An arginine on a strand, with glutamates close by, marked this site on an iron-sulphur cluster biosynthesis protein from Thermoactinomycetaceae (possibly a single domain of it). The binder was an antibody Fv. All structures and binding outcomes described here came from computation, not from measurement.

Target: MSIKIHIDDQAAEALLEKRPEESAALRLAVMNEGCGCGGDIWFEMNWDLPQVDDLQIEEAGVRIILDLKSQEYLEKELFLHYTPEKDAFSLKSRNQIYLHHIHL

Starting design: VH: EVQLVQSGAEVKKPGESLKISCKGSGYTFTSNDIGWVRQMPGKGLEWMGFIDFLTSWTNYAPSFQGQVTISADKSISTAYLQWSSLKASDTAMYYCARRSLKLKIYAYDSWGQGTLVTVSS VL: DIQMTQSPSSLSASVGDRVTITCRASQSISSLLAWYQQKPGKAPKLLIYAASSLQSGVPSRFSGSGSGTDFTLTISSLQPEDFATYYCQQWYSSPYTFGQGTKVEIK

Co-folded model of the target and the binder:
Amino acid sequence: MSIKIHIDDQAAEALLEKRPEESAALRLAVMNEGCGCGGDIWFEMNWDLPQVDDLQIEEAGVRIILDLKSQEYLEKELFLHYTPEKDAFSLKSRNQIYLHHIHL
Amino acid sequence: EVQLVQSGAEVKKPGESLKISCKGSGYTFTSNDIGWVRQMPGKGLEWMGFIDFLTSWTNYAPSFQGQVTISADKSISTAYLQWSSLKASDTAMYYCARRSLKLKIYAYDSWGQGTLVTVSS
Amino acid sequence: DIQMTQSPSSLSASVGDRVTITCRASQSISSLLAWYQQKPGKAPKLLIYAASSLQSGVPSRFSGSGSGTDFTLTISSLQPEDFATYYCQQWYSSPYTFGQGTKVEIK
């Protein structure tokens, strides 16, 4: 039903520093190429403006948004981490890595 | 200047409905939310929830979920707090407050004057 | 839910005293803590945001410190207008809970 996202303190601080404007939220999106007949899917994470019907999550001072389609591809408990040495974010669950080495 | 003006004090009986208002002025509402805070007589502050004016997204404290309705009319920059059936235990001061739009501020930086709601038979 | 516990619940002090109020979170909240002042019959007023940042228009005798679970509001030299109740509030995770308050009274 709802998605819980754990954001470590370093990730939260980095996201707030990088946010391009006060109304921007962090969009998690499932991308799909081709006809949908088993084509590639991948995840993206980037700044975007909230839209009507977005699921919104607020945790550790960070607003995260997902459209209705993307919610179906994500597990209900996620972890967002930041690696300062690489200036990169990762998103994972207990079962899989959704995003690795994302730069914002 | 940022101002939040709340509707006037209410004296009600148990079982009656009530909708109180909070009208904002002096700021841009596009990345803004209005929270509601309860203060029972002689007690501290209790966070009830908020509404985001851009998307109408609401977030409730668990103890208030299903007990009140938070809503907004963006065209007149007004947030509302609503009960379908008041109880005597709803007697309290109710504040609205605005969360700052600045990137590094997580706080209620502007507050309404409060609306005293008295529920008694 | 994150519980916020203030200490002390009340204190008596004289004008000119240094006053220290603490707020403890039941889990780490990073620096996502606000401090408010409330006088009888009035709405709360923001003093400190982000644990240590002074809100515009707030006198410099107010300061905040801390990170993680332990936070402090300090009034370096208490003034007559500072007799009030002080609340902390965490902004880490909903519900955005307040501490129970600390009443500062004239001695």
């Amino acid at each position: 039903m709802s998605i819980k996202i754990h954001i470590d303190d370093q990730a939260a601080e980095a996201l707030l520093e990088k946010r391009p404007e006060e109304s921007a939220a962090l969009r998690l999106a499932v991308m799909n190429e081709g006809c949908g007949c088993g084509g590639d899917i991948w995840f993206e994470m980037n700044w975007d403006l909230p839209q009507v019907d977005d699921l919104q999550i607020e945790e550790a001072g960070v607003r995260i948004i997902l459209d209705l389609k993307s919610q179906e591809y994500l597990e209900k408990e996620l972890f967002l981490h930041y690696t300062p040495e690489k200036d990169a974010f990762s998103l994972k669950s207990r079962n899989q890595i959704y995003l690795h080495h994302i730069h914002l | 200047e940022v101002q939040l003006v709340q509707s006037g004090a209410e004296v009600k009986k148990p079982g009656e409905s009530l909708k109180i208002s909070c009208k904002g002025s002096g700021y841009t509402f596009t990345s803004n939310d209005i929270g509601w805070v309860r203060q029972m007589p002689g007690k501290g502050l209790e966070w009830m929830g908020f509404i985001d004016f851009l998307t109408s997204w609401t977030n409730y404290a668990p103890s208030f979920q299903g007990q009140v309705t938070i809503s907004a009319d963006k065209s007149i920059s007004t947030a509302y707090l609503q009960w379908s059936s008041l109880k005597a235990s709803d007697t309290a001061m109710y504040y609205c407050a605005r969360r700052s739009l600045k990137l590094k501020i997580y706080a209620y930086d502007s507050w309404g004057q409060g609306t005293l709601v008295t529920v008694s038979s | 839910d994150i519980q916020m516990t203030q200490s002390p619940s009340s204190l008596s002090a004289s004008v000119g005293d240094r006053v220290t109020i603490t707020c403890r979170a039941s889990q780490s909240i990073s620096s996502l803590l606000a401090w408010y002042q409330q006088k009888p019959g009035k709405a709360p007023k923001l003093l400190i945001y982000a644990a240590s940042s002074l809100q515009s228009g707030v006198p410099s005798r107010f300061s905040g410190s801390g990170s993680g679970t332990d936070f402090t509001l300090t009034i370096s030299s208490l003034q007559p207008e500072d007799f009030a109740t002080y609340y902390c509030q965490q902004w880490y995770s909903s519900p955005y809970t307040f501490g129970q308050g600390t009443k500062v009274e004239i001695k």

The prefixes H: and L: denote the binder's heavy and light chains, and unprefixed residues belong to the target. Numbering runs sequentially along each chain, not by an antibody scheme. The arginine was R63, the nearby glutamates were E58 and E59, and the site extended over loops and a helix bearing D9, E13 and E17.

## Trial 1: L:S30H, L:L32A, L:Y92H

In CDR-L1, L:S30 grazed D9 and E13, and L:L32 rested on A60. In CDR-L3, L:Y92 hydrogen-bonded to D9, packed against A60 and shared a backbone hydrogen bond with it. Predicted affinity decreased sharply from the starting design, and no reliable pose emerged. Shrinking both side chains around A60 may have left it poorly covered.

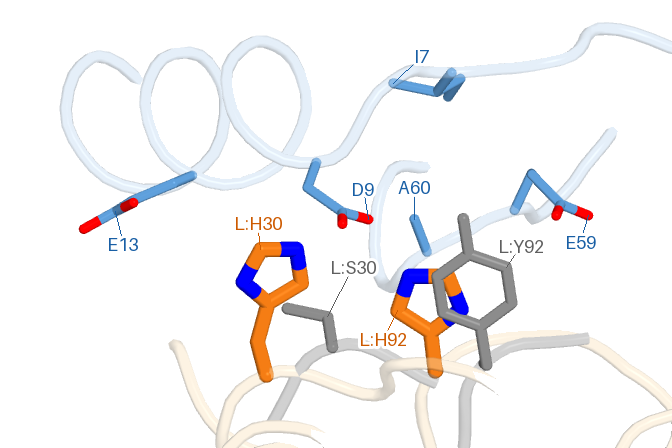
L:Y92H and L:S30H near D9, E13 and A60, with old side chains gray, new ones orange and target residues blue. These views use one predicted model apiece and draw its polar contacts as dashes; a bond that most other predictions lack is treated as absent in the text.

## Trial 2: H:L101F, L:S28T, L:Y96D

H:L101 of CDR-H3 lay against E22, L:S28 brushed D9, and L:Y96 hydrogen-bonded to E58. The calculation strongly disfavored the variant and could not place it with confidence. An aspartate facing E58 would replace a hydrogen bond with charge repulsion, making L:Y96D the likeliest culprit.

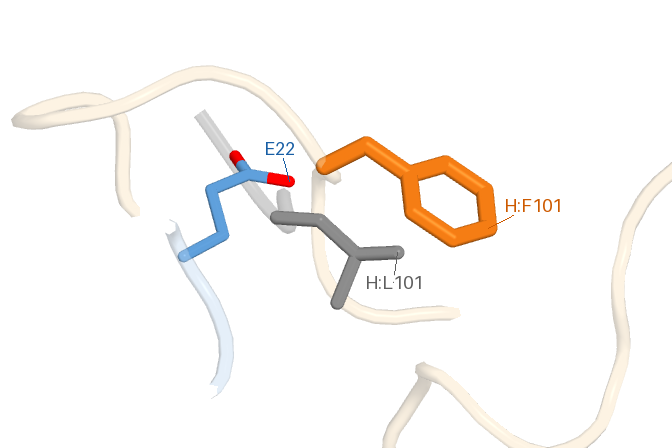
H:L101F beside E22.

## Trial 3: L:S30L, L:S93A, L:Y96G

L:S30 sat at the edge of D9 and E13, while L:S93 and L:Y96 hydrogen-bonded to E59 and E58, respectively. The modelled interface deteriorated severely, leaving no dependable pose. Neither alanine nor glycine has a side-chain donor, so both glutamates presumably lost a partner at once.

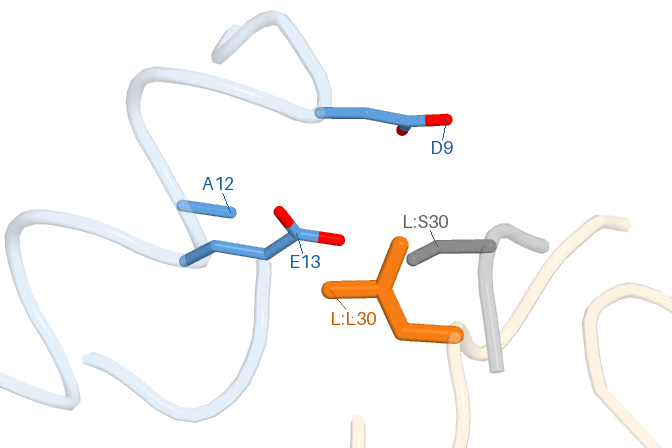
L:S30L with D9, A12 and E13.

## Trial 4: H:F50K, H:L54Y, L:S93N

In CDR-H2, H:F50 lightly touched E58 and R63, and H:L54 packed against P50; L:S93 bonded to E59. These mutations were predicted to diminish binding greatly, and the pose became uncertain. Lysine might suit E58 but repel R63, although the other substitutions could also have been responsible.

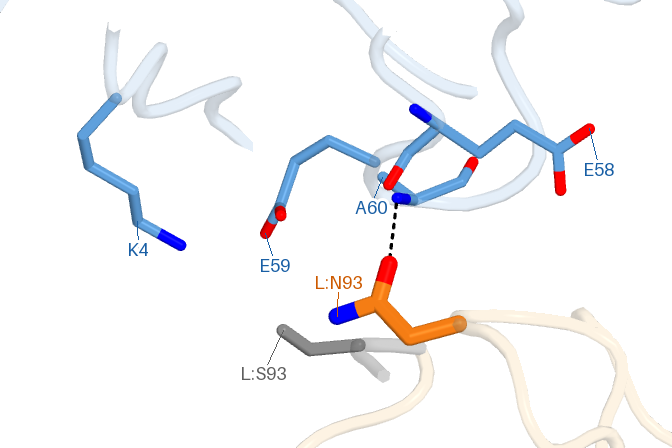
L:S93N with K4, E58, E59 and A60.

## Trial 5: H:D33N, H:D52R

H:D33 of CDR-H1 and H:D52 of CDR-H2 both formed salt bridges with R63. Predicted affinity fell steeply, with no credible complex. One negative charge had been neutralized and the other reversed, which probably turned a receptive pocket for the arginine into a repulsive one.

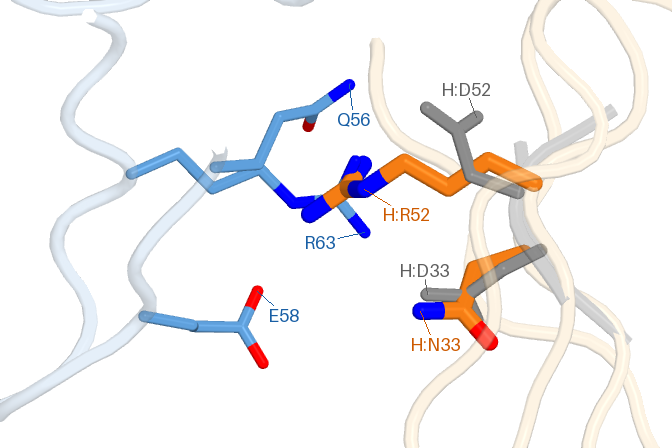
H:D52R and H:D33N, laid onto the earlier design's pose, with Q56, E58 and R63.

## Trial 6: H:D52N, L:S30F

H:D52 paired with R63, and L:S30 made only glancing contact with D9 and E13. The variant was heavily disfavored by the calculation, which found no settled pose. Asparagine keeps the shape of aspartate without its charge, so the result suggested that the charge mattered, though a bulky ring beside the acidic helix was another possible cause.

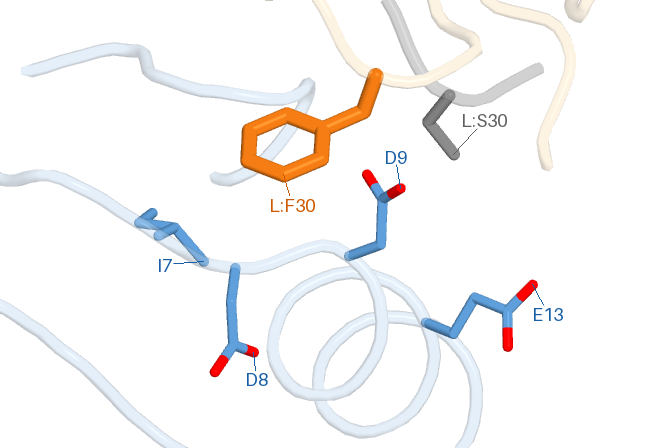
L:S30F with I7, D8, D9 and E13.

## Trial 7: H:S31R, H:R99N

H:S31 of CDR-H1 skimmed E22 and S23. H:R99 of CDR-H3 formed a salt bridge with E58 while lying near the like-charged R63. The modelled interface deteriorated badly, and no pose could be trusted. Losing the bridge to E58 probably outweighed any relief from repulsion.

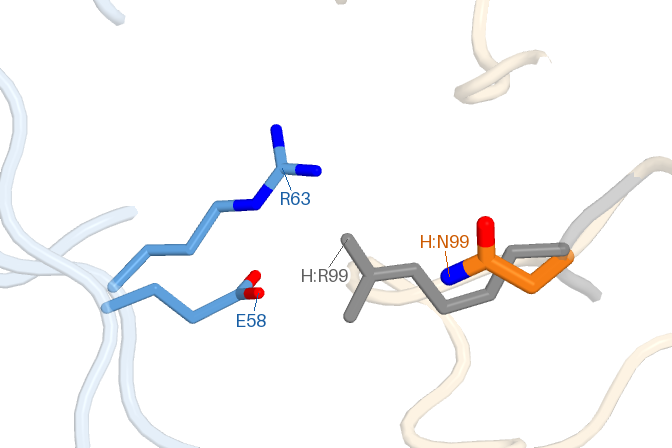
H:R99N, laid onto the earlier design's pose, with E58 and R63.

## Trial 8: H:S31T, H:R99H, L:S30A

The two serines were marginal contacts, H:S31 with E22 and S23 and L:S30 with D9 and E13, whereas H:R99 paired with E58. A large decrease in predicted affinity followed, without a well-defined pose. Histidine is shorter than arginine and mostly neutral, so it was probably a poor partner for E58.

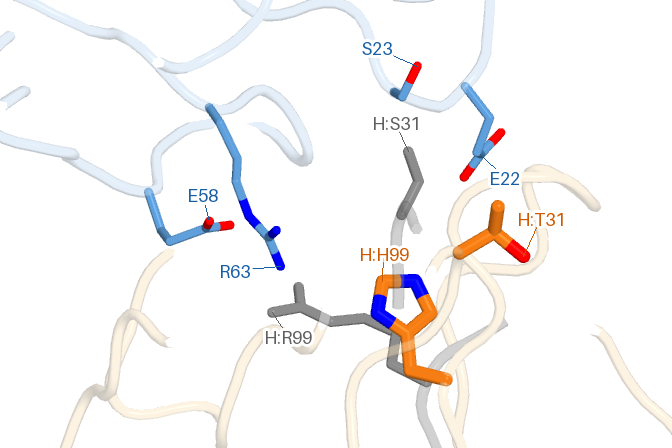
H:R99H and H:S31T with E22, S23, E58 and R63.

## Trial 9: H:S31G, L:L32A

H:S31 lay at the fringe of E22 and S23, and L:L32 covered A60. The pair was predicted to diminish binding drastically, and the model gave no firm placement. L:L32A had now appeared in two such variants, hinting that A60 needed a larger neighbor, though glycine could also have loosened CDR-H1.

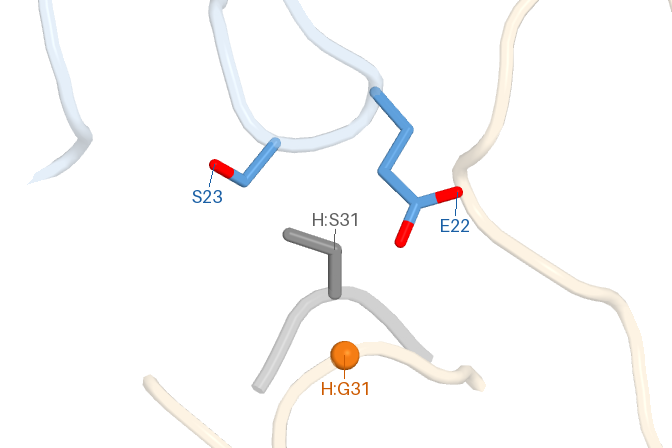
H:S31G, laid onto the earlier design's pose, with E22 and S23.

## Trial 10: H:F50K, L:S30D

H:F50 bordered E58 and R63, and L:S30 bordered D9 and E13. The calculation strongly disfavored this combination and yielded no convincing pose. Each mutation brought a charge near a like charge, lysine by R63 and aspartate by the acidic helix, so either could have done the damage.

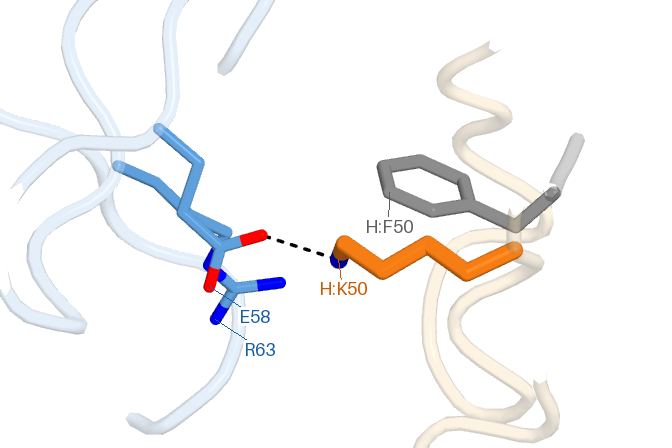
H:F50K with E58 and R63.

## Trial 11: H:T55M, H:K104Y

H:T55 of CDR-H2 packed against P50 and hydrogen-bonded to Q56, while H:K104 of CDR-H3 just reached E17. Predicted affinity decreased, though less drastically than in earlier trials. H:M55 spread over P50, Q51 and V52, H:Y104 met L16, and H:W57 gained contact with P50 and I65. The added packing apparently did not repay the loss of the Q56 hydrogen bond and of a positive charge near E17.

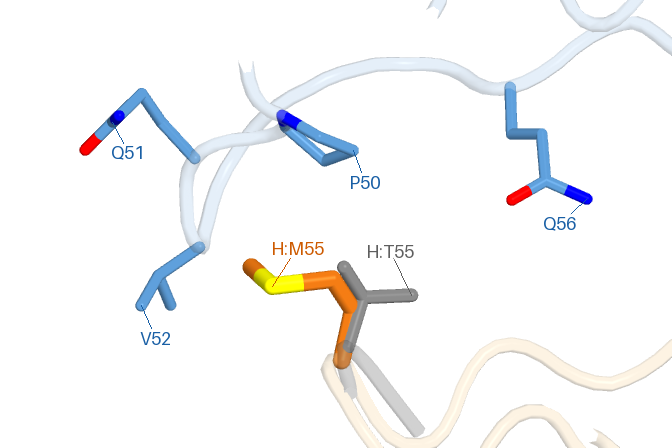
H:T55M with P50, Q51, V52 and Q56.

## Trial 12: H:D52Y, H:R99E

H:D52 and H:R99 made complementary salt bridges, to R63 and E58 respectively. The modelled interface deteriorated profoundly, with no reliable arrangement of the chains. Tyrosine removed a countercharge for R63, and glutamate probably repelled E58, however attractive the nearby arginine might have been.

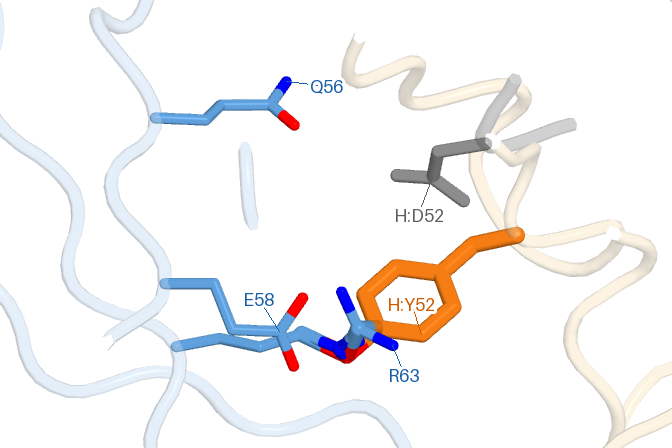
H:D52Y with Q56, E58 and R63.

## Trial 13: H:F50E, H:Y106R

H:F50 lay loosely beside E58 and R63. H:Y106 of CDR-H3 packed against G61 and hydrogen-bonded to its backbone. Predicted affinity dropped far below that of the starting design, still the best design so far, and the pose was unresolved. Glutamate may have posed the converse of lysine's problem, suiting R63 but repelling E58; the new arginine's part was unknown.

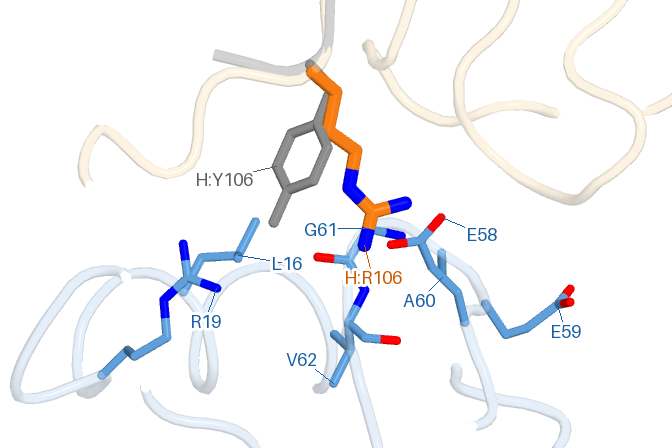
H:Y106R, laid onto the earlier design's pose, with L16, R19 and E58 through V62.

## Trial 14: H:S31R, H:Y106P

H:S31 had only slight contact with E22 and S23, while H:Y106 held G61 through packing and a hydrogen bond. The calculation favored this variant, and both mutations were carried forward. Neither new residue touched the target consistently, so the contacts did not explain the gain. Proline may have stiffened CDR-H3, or arginine may have added long-range attraction to the acidic surface. In hindsight, H:R99N looked the likelier liability in trial 7, which also included H:S31R.

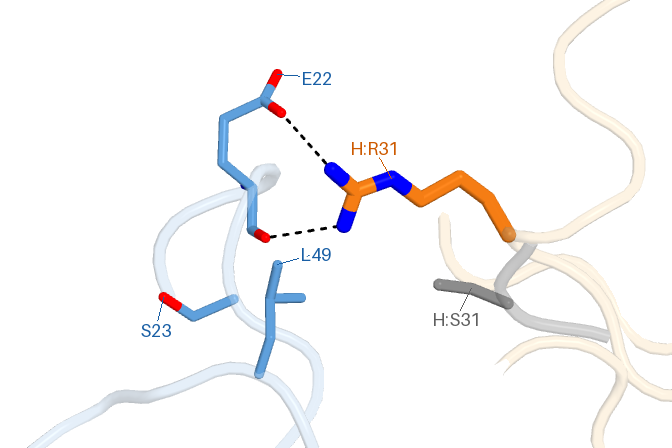
H:S31R with E22, S23 and L49.

## Trial 15: H:N32L, L:L32Y, L:Y96W

H:N32 of CDR-H1 had no lasting target contact, L:L32 lay on A60, and L:Y96 bonded to E58. Relative to the new best design so far, the mutations were predicted to diminish binding severely, and no secure pose remained. Tryptophan lacks the hydroxyl that reached E58 and is bulkier, a plausible cause that could not be separated from the other two mutations.

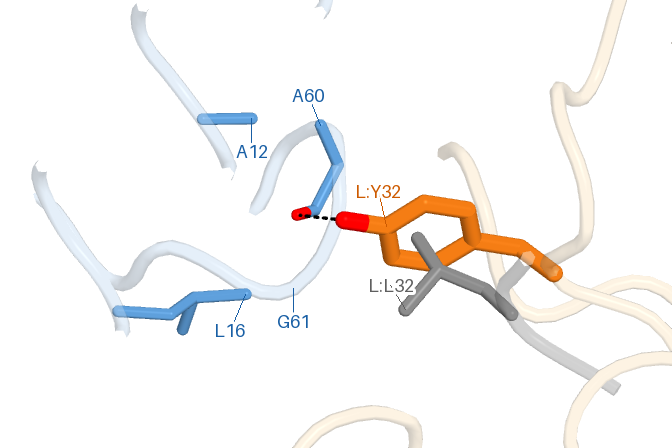
L:L32Y with A12, L16, A60 and G61.

## Trial 16: L:L32F, L:Y92R

In the best design so far, L:L32 and L:Y92 both packed against A60, and L:Y92 also made a backbone-to-backbone hydrogen bond with it. The modelled interface improved, and both mutations were kept.

L:F32 still covered A60. L:R92 preserved the packing and backbone bond, while adding salt bridges to D9 and E59 and a hydrogen bond to the backbone of I7. Elsewhere, H:K102 met E22, and H:K104 packed against L16 and paired with E17. A long, charged side chain could plausibly link acids on helix and strand as the histidine of trial 1 could not, although phenylalanine may have shared the credit.

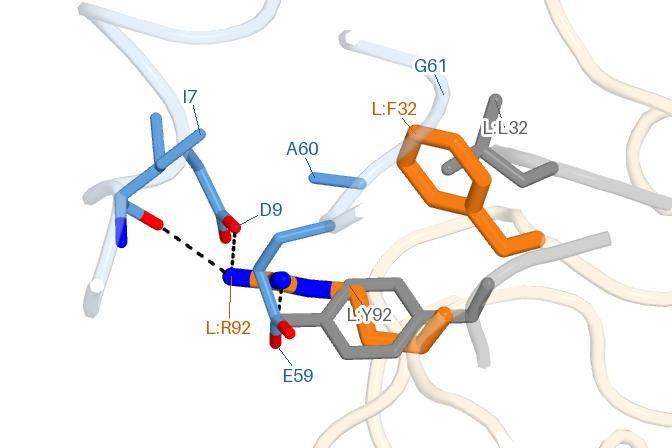
L:Y92R and L:L32F with I7, D9, E59, A60 and G61.

## Trial 17: H:F53P, H:I105F, L:S93F

Neither H:F53 of CDR-H2 nor H:I105 of CDR-H3 touched the target steadily, and L:S93 hydrogen-bonded to E59. Predicted affinity increased over the design from trial 16, and all three mutations were retained.

H:P53 stayed out of contact, H:F105 packed against E13, and L:F93 lay on E59. New packing also joined H:F50 to E58, H:L54 to L49 and H:T55 to V52. H:K104 lost its packing on L16 and L:R92 its packing on A60, while H:R31 lost a salt bridge to E22 present in the preceding model. The rings probably covered the glutamates' nonpolar stems, and with L:R92 pairing with E59, the serine's hydrogen bond may have become dispensable.

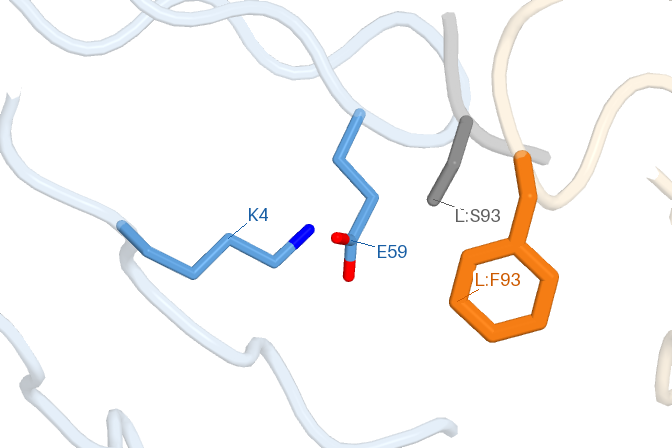
L:S93F with K4 and E59.

## What the target wants

The best design overall came from trial 17 and carried H:S31R, H:F53P, H:I105F, H:Y106P, L:L32F, L:Y92R and L:S93F. The calculation favored it far above the starting design and modelled its interface with confidence.

Final design: VH: EVQLVQSGAEVKKPGESLKISCKGSGYTFTRNDIGWVRQMPGKGLEWMGFIDPLTSWTNYAPSFQGQVTISADKSISTAYLQWSSLKASDTAMYYCARRSLKLKFPAYDSWGQGTLVTVSS VL: DIQMTQSPSSLSASVGDRVTITCRASQSISSFLAWYQQKPGKAPKLLIYAASSLQSGVPSRFSGSGSGTDFTLTISSLQPEDFATYYCQQWRFSPYTFGQGTKVEIK

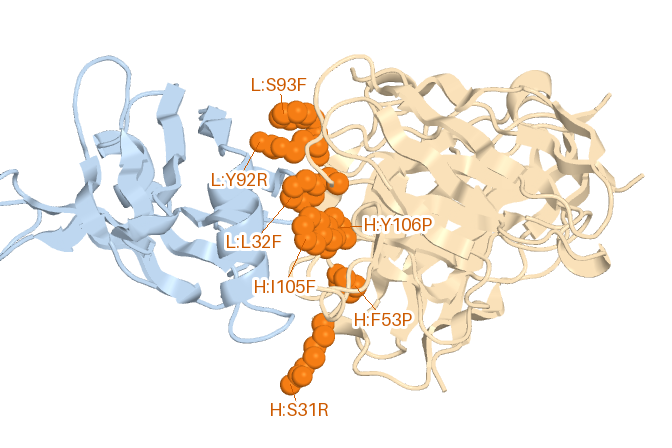
The final complex, with the target pale blue, the binder pale orange and side chains that differ from the start as orange spheres.

The predictions favored a charge-matched core: aspartates at H:33 and H:52 for R63, and arginine at H:99 with tyrosine at L:96 for E58. Every variant that altered one of these lost its pose, though always with other mutations present. A second arginine, at L:92, linked D9 and E59 while its backbone held A60.

Around that core, the preferred design used aromatic packing: H:F50 and H:W57 against E58 and R63, L:F32 across A12, E13, L16 and A60, H:F105 on E13, and L:F93 on E59. Small hydroxyl side chains served the edges, H:T55 bonding to Q56 and L:S30 to E13. Proline was accepted at H:106, where it finally rested on A60.

The calculations argued against removing the core charges, placing a charge at H:50 beside the opposed charges of E58 and R63, adding acids near the target's own, or shrinking L:32 to alanine. Extra packing was not sufficient in itself; it was favored where the target's charged residues kept their partners.